Q: The target is the transcription regulator TrmB N-terminal domain-containing protein from Methanosarcinaceae.

Target sequence: MTLKLVENLQKLGFTGNEAKIYTALVCFKQARASEIAENAGVPRPKIYGALRGTEKKGYVRIIEGEPTFFCCVRPEEIILKLRADFMLFLSETASELNALNSTSFSSPGRFPGTKSKDLKICLKKAKWGFQFPTLTPKVM

Starting minibinder: NFPETMSRLIEEMGASNERFIDKLIAAIDSGDFARGHRLIAEMMRTANRIFDQMLEAAREWRRAQQ

The predicted pose of the binder on its target:
Amino acid sequence: MTLKLVENLQKLGFTGNEAKIYTALVCFKQARASEIAENAGVPRPKIYGALRGTEKKGYVRIIEGEPTFFCCVRPEEIILKLRADFMLFLSETASELNALNSTSFSSPGRFPGTKSKDLKICLKKAKWGFQFPTLTPKVM
Amino acid sequence: NFPETMSRLIEEMGASNERFIDKLIAAIDSGDFARGHRLIAEMMRTANRIFDQMLEAAREWRRAQQ
Repeated sequence: MTLKLVENLQKLGFTGNEAKIYTALVCFKQARASEIAENAGVPRPKIYGALRGTEKKGYVRIIEGEPTFFCCVRPEEIILKLRADFMLFLSETASELNALNSTSFSSPGRFPGTKSKDLKICLKKAKWGFQFPTLTPKVM
Repeated sequence: NFPETMSRLIEEMGASNERFIDKLIAAIDSGDFARGHRLIAEMMRTANRIFDQMLEAAREWRRAQQ
């Protein structure tokens, strides 16, 4: 059950240790780093690095204090972020298709534009999970 | 059960994305950009349906915590 969730969280862009940490914290209100390491099966020398990386990505929150506690970000917040990132990626892909379609000379096999190769690389990466890099920064 | 529901929905999203992305790459390679746009629109609809199910599962889980 929880092993399957860990595997599927990795498809969403979690590392193995991040997925283990988040899955453990879904079951608890909050926990210390030592409790998370034991429960999630993350080696103690790696636990603080993994927790900080997980917090930086927005999957956990640090509850400052003595001792310091950690809790998972609410699943709704993560799901909404993933939805926003995915929709942005698809919108940018549609824009790149428009750019490809607007070339005045399109000759199969002649030389596809550099944008076509870049777009396919981004699409292949997205195929392996929810790793949706921004294809090009827009206005800003 | 929230972990099982989320795991199933994540698997469904991954399988859907894999299928659409393969077709989208083929459309780009053949220069069929109209098909590419239709595929993107279908991907958006499918993804939104699955994300809505994920959000409902998360809301139910949170209500059960309260």

A: All structures and binding outcomes here are computed predictions, not measurements.

Q: In the binder, Glu4 has no steady partner, while Ile21 rests against target Leu123, Ala126 and Lys127. Does Glu4→Thr with Ile21→Leu damage binding?

A: It doesn't; predicted binding is stable, and the starting design remains the current lead. Thr4 also lacks a partner, and Leu21 keeps target Leu123 and Ala126 but leaves Lys127. A similarly sized hydrophobic side chain seems sufficient.

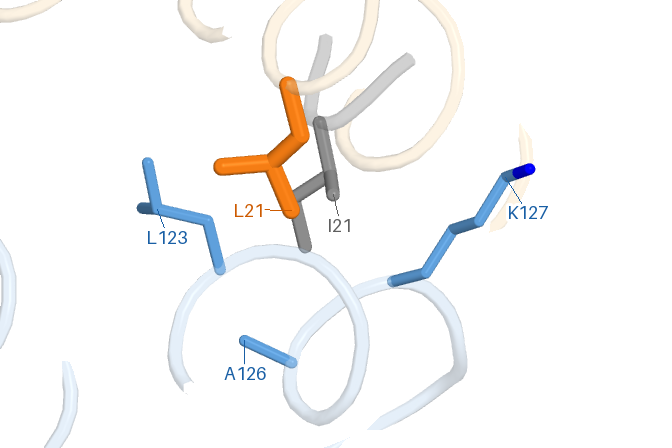
Binder Ile21→Leu, with the old side chain gray, the new one orange, and target Leu123, Ala126 and Lys127 blue. Here and below, any dashes link polar atoms that lie close in one sampled model; the description keeps to bonds found in a majority of the models.

Q: Binder Met44 touches target Met87 and Leu90; binder Asn48 touches Met87 and hydrogen-bonds to target Arg83. What do Met44→Arg and Asn48→Asp do to the interaction?

A: Nothing notable; the modelled interaction holds, and neither edit is kept. Arg44 retains both neighbours, probably through its long carbon stem. Asp48 forms a salt bridge with target Arg83 but gives up Met87, perhaps an even trade.

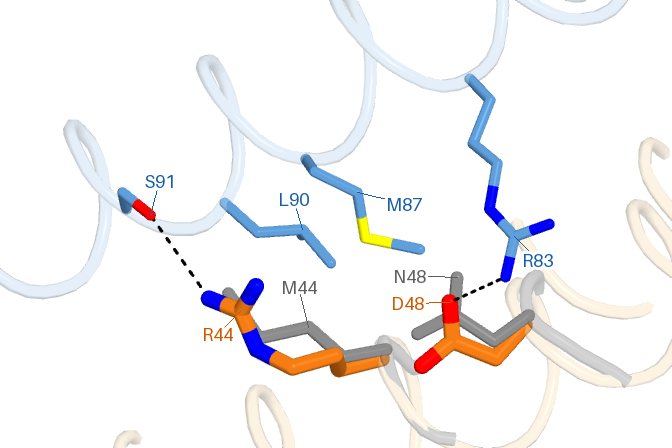
Binder Met44→Arg and Asn48→Asp beside target Arg83, Met87 and Leu90.

Q: Binder Ser7 only grazes target Lys4, Leu5 and Asn8, and binder Trp61 lies against target Val26 and Pro75. Do Ser7→Asn and Trp61→Phe improve recognition?

A: Yes, predicted recognition improves, and this design becomes the current lead. Asn7 settles against target Lys4 and Leu5, hydrogen-bonding to Asn8 and the Leu5 backbone. Phe61 keeps only target Val26, whose backbone gains a hydrogen bond from binder Gln65. Asparagine's longer polar reach may explain the gain, though neither edit appears alone.

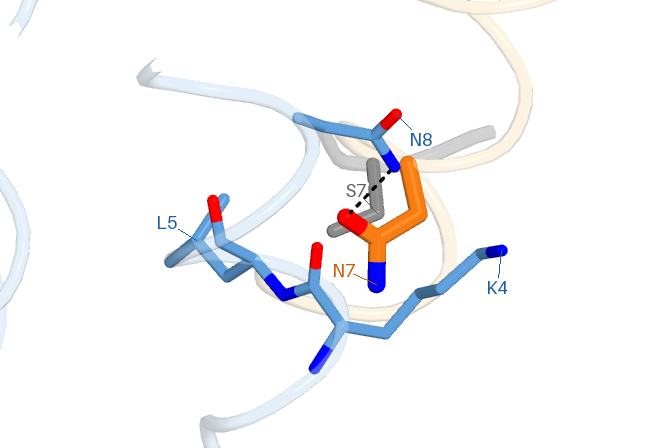
Binder Ser7→Asn beside target Lys4, Leu5 and Asn8.

Q: Binder Asn17 meets target Phe86, and binder Met54 meets target Ile79. Do Asn17→Asp and Met54→Ala make the binder stickier?

A: No, it is predicted to be less sticky, so both are dropped. Each position keeps its partner, but elsewhere the binder loses target Ala126 and the hydrogen bond to Val26. Charge beside an aromatic ring may be costly, or alanine may cover target Ile79 too thinly.

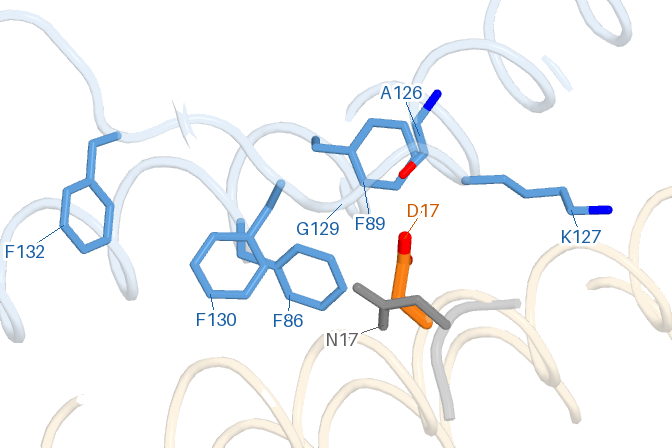
Binder Asn17→Asp near target Phe86, Ala126 and Phe130.

Q: With binder Asn17 still against target Phe86, and binder Phe33 against target Leu97, Leu100 and Asn101, how would Asn17→Lys and Phe33→Tyr change the interaction?

A: They likely wouldn't change it, as modelled, so the current lead stands. Lys17 adds target Phe130 and Phe132 and hydrogen-bonds to the backbones of Ala126 and Gly129, while Tyr33 loses target Leu97. The cost of taking lysine out of water may offset its new contacts.

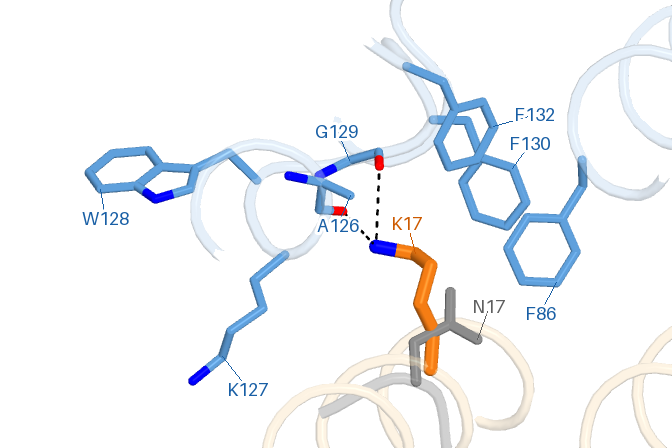
Binder Asn17→Lys among target Phe86, Ala126, Gly129, Phe130 and Phe132.

Q: Binder Asn7 hydrogen-bonds to target Leu5 and Asn8, and binder Leu24 leans on target Leu123. Do Asn7→Trp and Leu24→Asn damage binding?

A: They do; predicted binding suffers, and the design is set aside. Trp7 touches target Asn8 without those hydrogen bonds, Asn24 only brushes target Leu97 and Leu123, and binder Glu11 loses its bonds to target Lys4 and Asn8. Both a disrupted polar network and an amide among leucines could contribute.

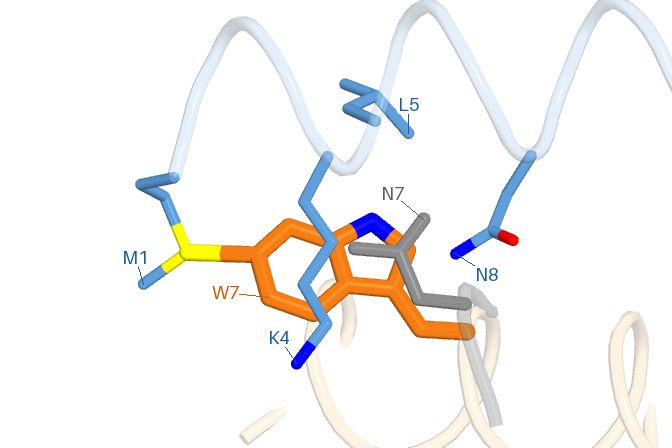
Binder Asn7→Trp beside target Met1, Lys4, Leu5 and Asn8.

Q: Binder Ile10 sits against target Asn8 and Leu12, and binder Ala47 against target Phe86. What do Ile10→Thr and Ala47→Gln do to the interaction?

A: They loosen it in the prediction, and neither is kept. Thr10 contacts target Lys11 instead, Gln47 stays on target Phe86, and binder Asn7 loses its backbone hydrogen bond with target Leu5. Both edits bring polar groups to hydrophobic neighbours, so either could be responsible.

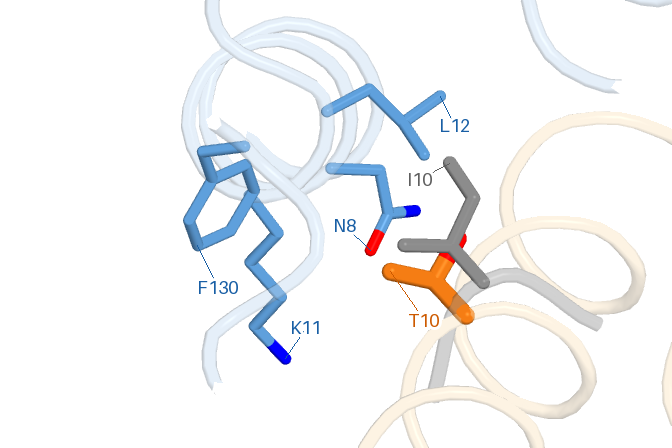
Binder Ile10→Thr near target Asn8, Lys11 and Leu12.

Q: Binder Pro3 touches target Met1, while binder Gly14 has no consistent contact. Do Pro3→Ile and Gly14→Ser confer improved recognition?

A: Yes, computed recognition improves, making this the current lead. Ile3 reaches target Leu5 as well as Met1, and Ser14 skims target Lys11, although binder Gln65 loses its hydrogen bond. Added hydrophobic contact may help, as may a steadier helix without the flexible glycine; the contributions can't be separated.

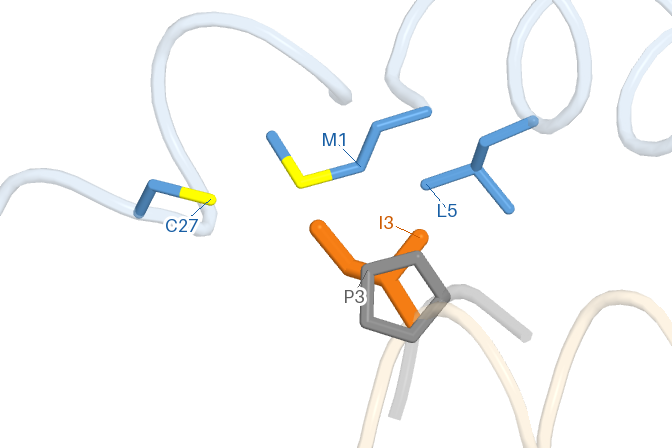
Binder Pro3→Ile beside target Met1, Leu5 and Cys27.

Q: Binder Asn1 has no stable partner, and binder Met44 covers target Met87 and Leu90. How would Asn1→Ser and Met44→Arg change the interaction?

A: No real change is expected, so the current lead stays. Ser1 hardly reaches target Met1, and Arg44 again preserves methionine's contacts. This suggests that position 44 tolerates a charge at the tip of a long side chain.

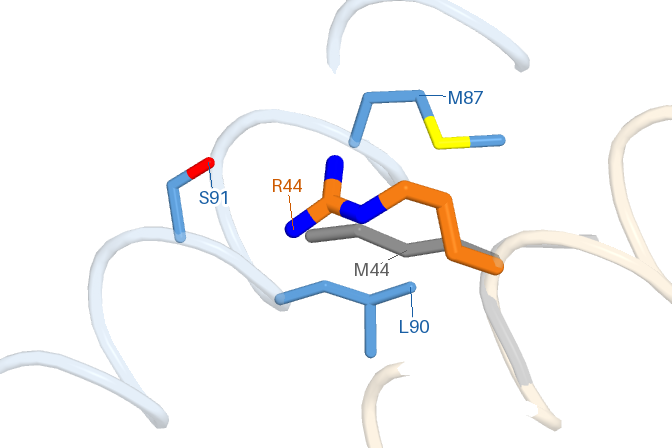
Binder Met44→Arg beside target Met87, Leu90 and Ser91.

Q: Binder Asn7 bonds to target Leu5 and Asn8, and binder Leu24 contacts target Leu123. Is binding damaged by Asn7→Gly with Leu24→Tyr?

A: It is; predicted binding suffers badly, and both are discarded. Tyr24 spreads across target Thr93, Leu97 and Leu123, but Gly7 scarcely meets target Asn8, which binder Glu11 also releases. Glycine removes the bonding amide and may destabilize the helix, while tyrosine could crowd its site.

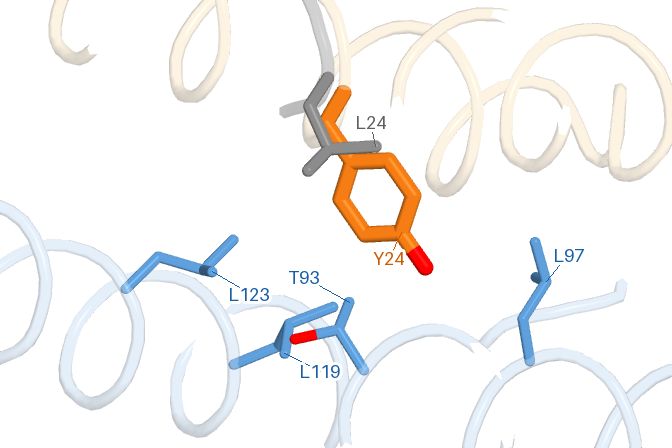
Binder Leu24→Tyr among target Thr93, Leu97, Leu119 and Leu123.

Q: Binder Phe2 touches target Pro75, and binder Phe51 nestles among target Leu82, Arg83, Phe86 and Phe130. What do Phe2→Tyr and Phe51→Pro do to the interaction?

A: They loosen the modelled interaction and aren't carried forward. Tyr2 makes only glancing contact with target Pro75, and Pro51 retains just target Arg83. Proline probably leaves a hydrophobic gap and strains the second helix, though the tyrosine may share the blame.

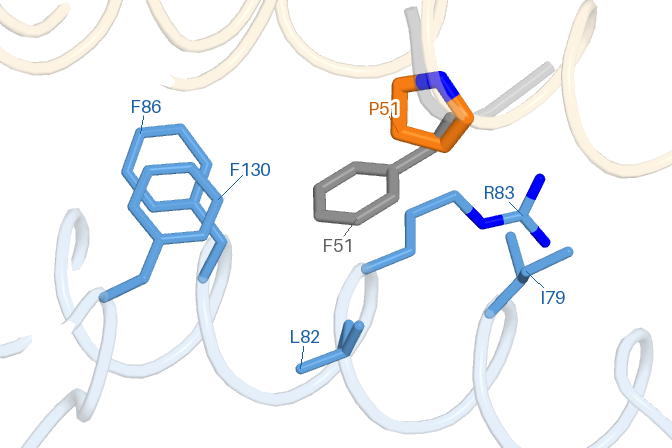
Binder Phe51→Pro among target Leu82, Arg83, Phe86 and Phe130.

Q: Binder Ile3 lies on target Met1 and Leu5, and binder Glu18 on target Lys127. Do Ile3→Val and Glu18→Ala improve recognition?

A: No; predicted recognition is unaffected, and the current lead is unchanged. Both smaller residues keep the same partners. Valine apparently supplies enough hydrophobic surface, and the charge of Glu18, which forms no salt bridge with the target, looks dispensable.

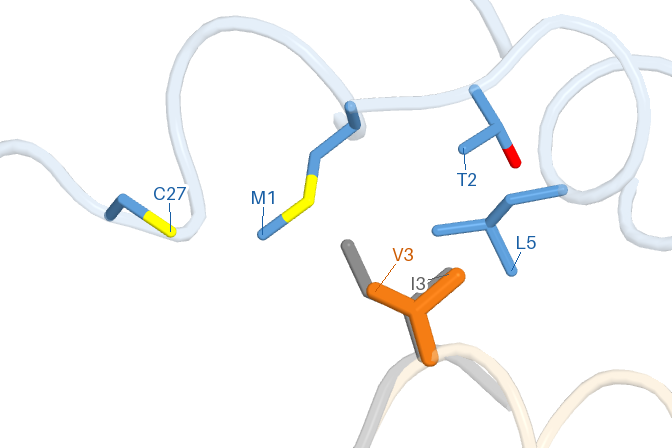
Binder Ile3→Val near target Met1, Thr2, Leu5 and Cys27.

Q: Binder Leu24 adjoins target Leu123, and binder Phe33 now adjoins target Leu100 and Asn101. Do Leu24→Met and Phe33→Lys make the binder stickier?

A: No, about equally sticky by prediction, so neither is adopted. Met24 adds target Leu97, while Lys33 touches target Leu97 and Leu100 and hydrogen-bonds to the backbones of Asn98 and Leu100. Binder Ile28 and Ile40 lose target Leu97, so gains and losses may cancel.

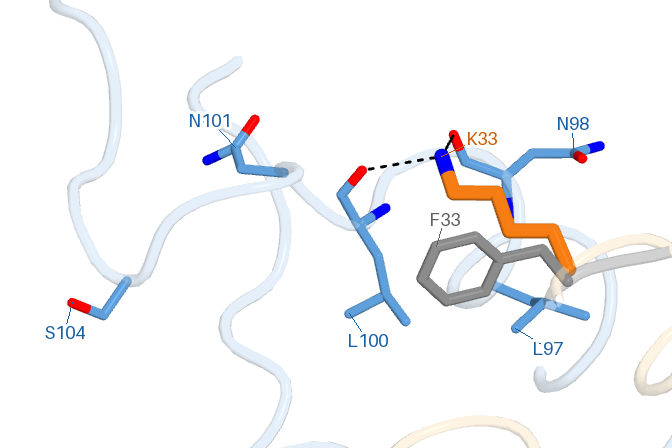
Binder Phe33→Lys beside target Leu97, Asn98, Leu100 and Asn101.

Q: Target Arg83 forms a salt bridge with binder Asp52 and a hydrogen bond with binder Asn48, which also touches target Met87. How would Asn48→Asp and Asp52→Ser change the interaction?

A: They are predicted to leave it much the same, and the current lead remains. Asp48 takes over the salt bridge, while Ser52 only brushes the arginine. An acid on either helical turn seems able to serve it.

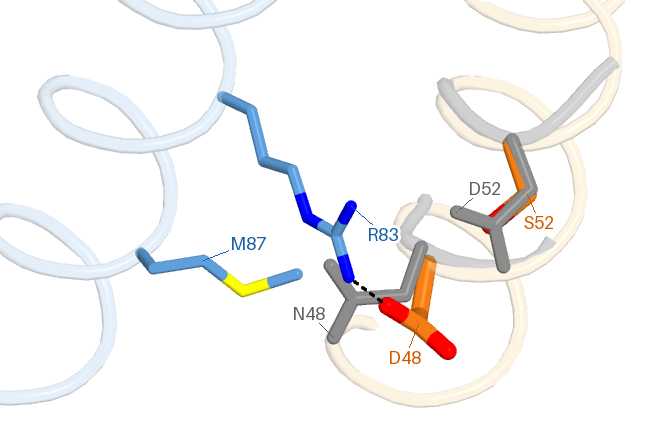
Binder Asn48→Asp and Asp52→Ser beside target Arg83 and Met87.

Q: Binder Asn7 engages target Lys4, Leu5 and Asn8, and binder Asp29 forms a salt bridge with target Lys120. Do Asn7→Arg and Asp29→Glu damage binding?

A: They do; computed binding falls sharply, and the design is dropped. Arg7 loses asparagine's hydrogen bonds and puts positive charge beside target Lys4, and binder Glu11 loses its bonds to target Lys4 and Asn8. Repulsion is a plausible cause, but Glu29 also fails to keep the salt bridge.

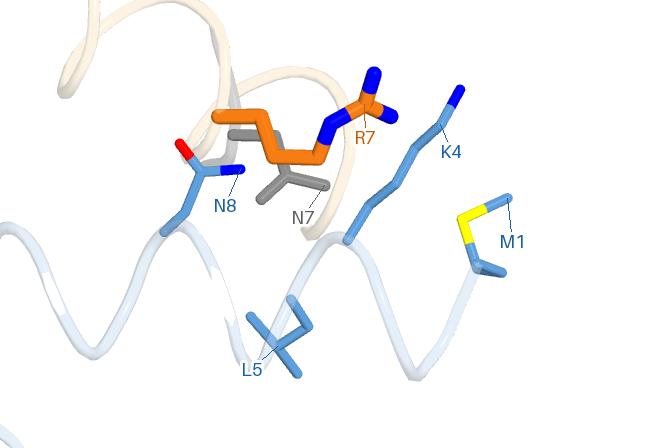
Binder Asn7→Arg near target Met1, Lys4, Leu5 and Asn8.

Q: Binder Ile28 contacts target Leu97 and Leu119, and binder Asp52 pairs with target Arg83. What do Ile28→Leu and Asp52→Glu do to the interaction?

A: Nothing notable; the predicted interaction holds, as does the current lead. Leu28 keeps target Leu119 and trades Leu97 for Lys120, while Glu52 maintains the salt bridge. Conserving each side chain's chemistry probably explains the tolerance.

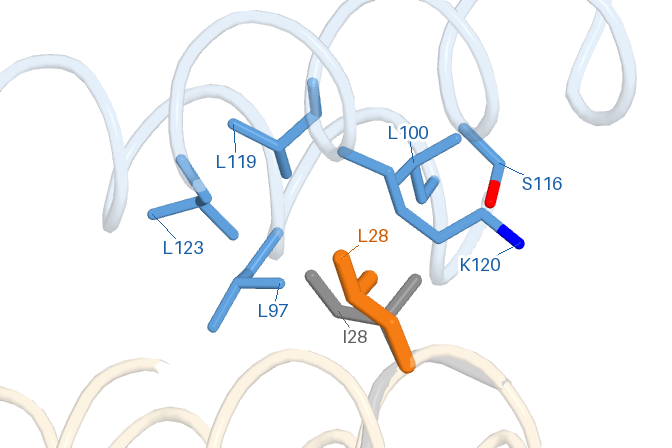
Binder Ile28→Leu among target Leu97, Leu119, Lys120 and Leu123.

Q: Which design is best overall?

A: The predictions favor the one carrying Pro3→Ile, Ser7→Asn, Gly14→Ser and Trp61→Phe. It ranks above the start, and its interface is confidently modelled.

Final sequence: NFIETMNRLIEEMSASNERFIDKLIAAIDSGDFARGHRLIAEMMRTANRIFDQMLEAAREFRRAQQ

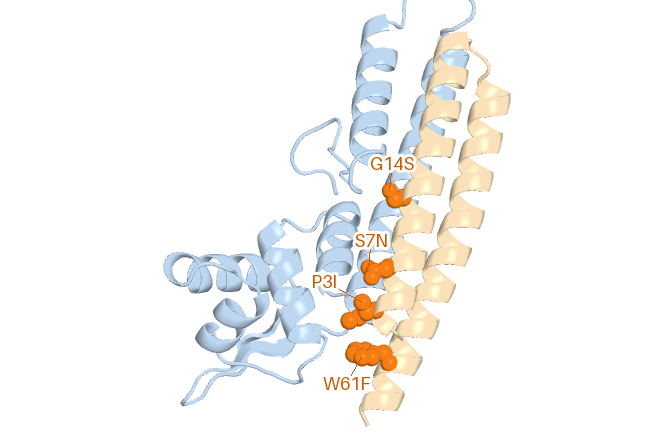
The whole final complex, with the target pale blue, the binder pale orange, and side chains that differ from the start as orange spheres.

Q: What does this target want from a binder?

A: Near the target's N-terminus, the predictions favor binder Asn7 and Glu11 bonding with target Lys4, Leu5 and Asn8, flanked by isoleucine or valine at binder position 3 and isoleucine at 10. Designs with tryptophan, glycine or arginine at 7 all fare worse, though each carries another edit.

Along the helices, they favor hydrophobic cover: binder Phe51 among target Leu82, Phe86 and Phe130, binder Met54 over target Ile79, and nonpolar side chains like leucine at binder positions 21, 24 and 28, facing the patch around target Leu119 and Leu123. An acid at binder position 48 or 52 suits target Arg83, and binder Asp29 suits target Lys120.

Binder positions 18, 33 and 44 appear more forgiving. Judging from paired edits, the predictions disfavor proline at 51, alanine at 54, aspartate at 17, asparagine or tyrosine at 24, and polar replacements at 10 or 47. They favor adding contacts while keeping both the polar network and the hydrophobic cover intact.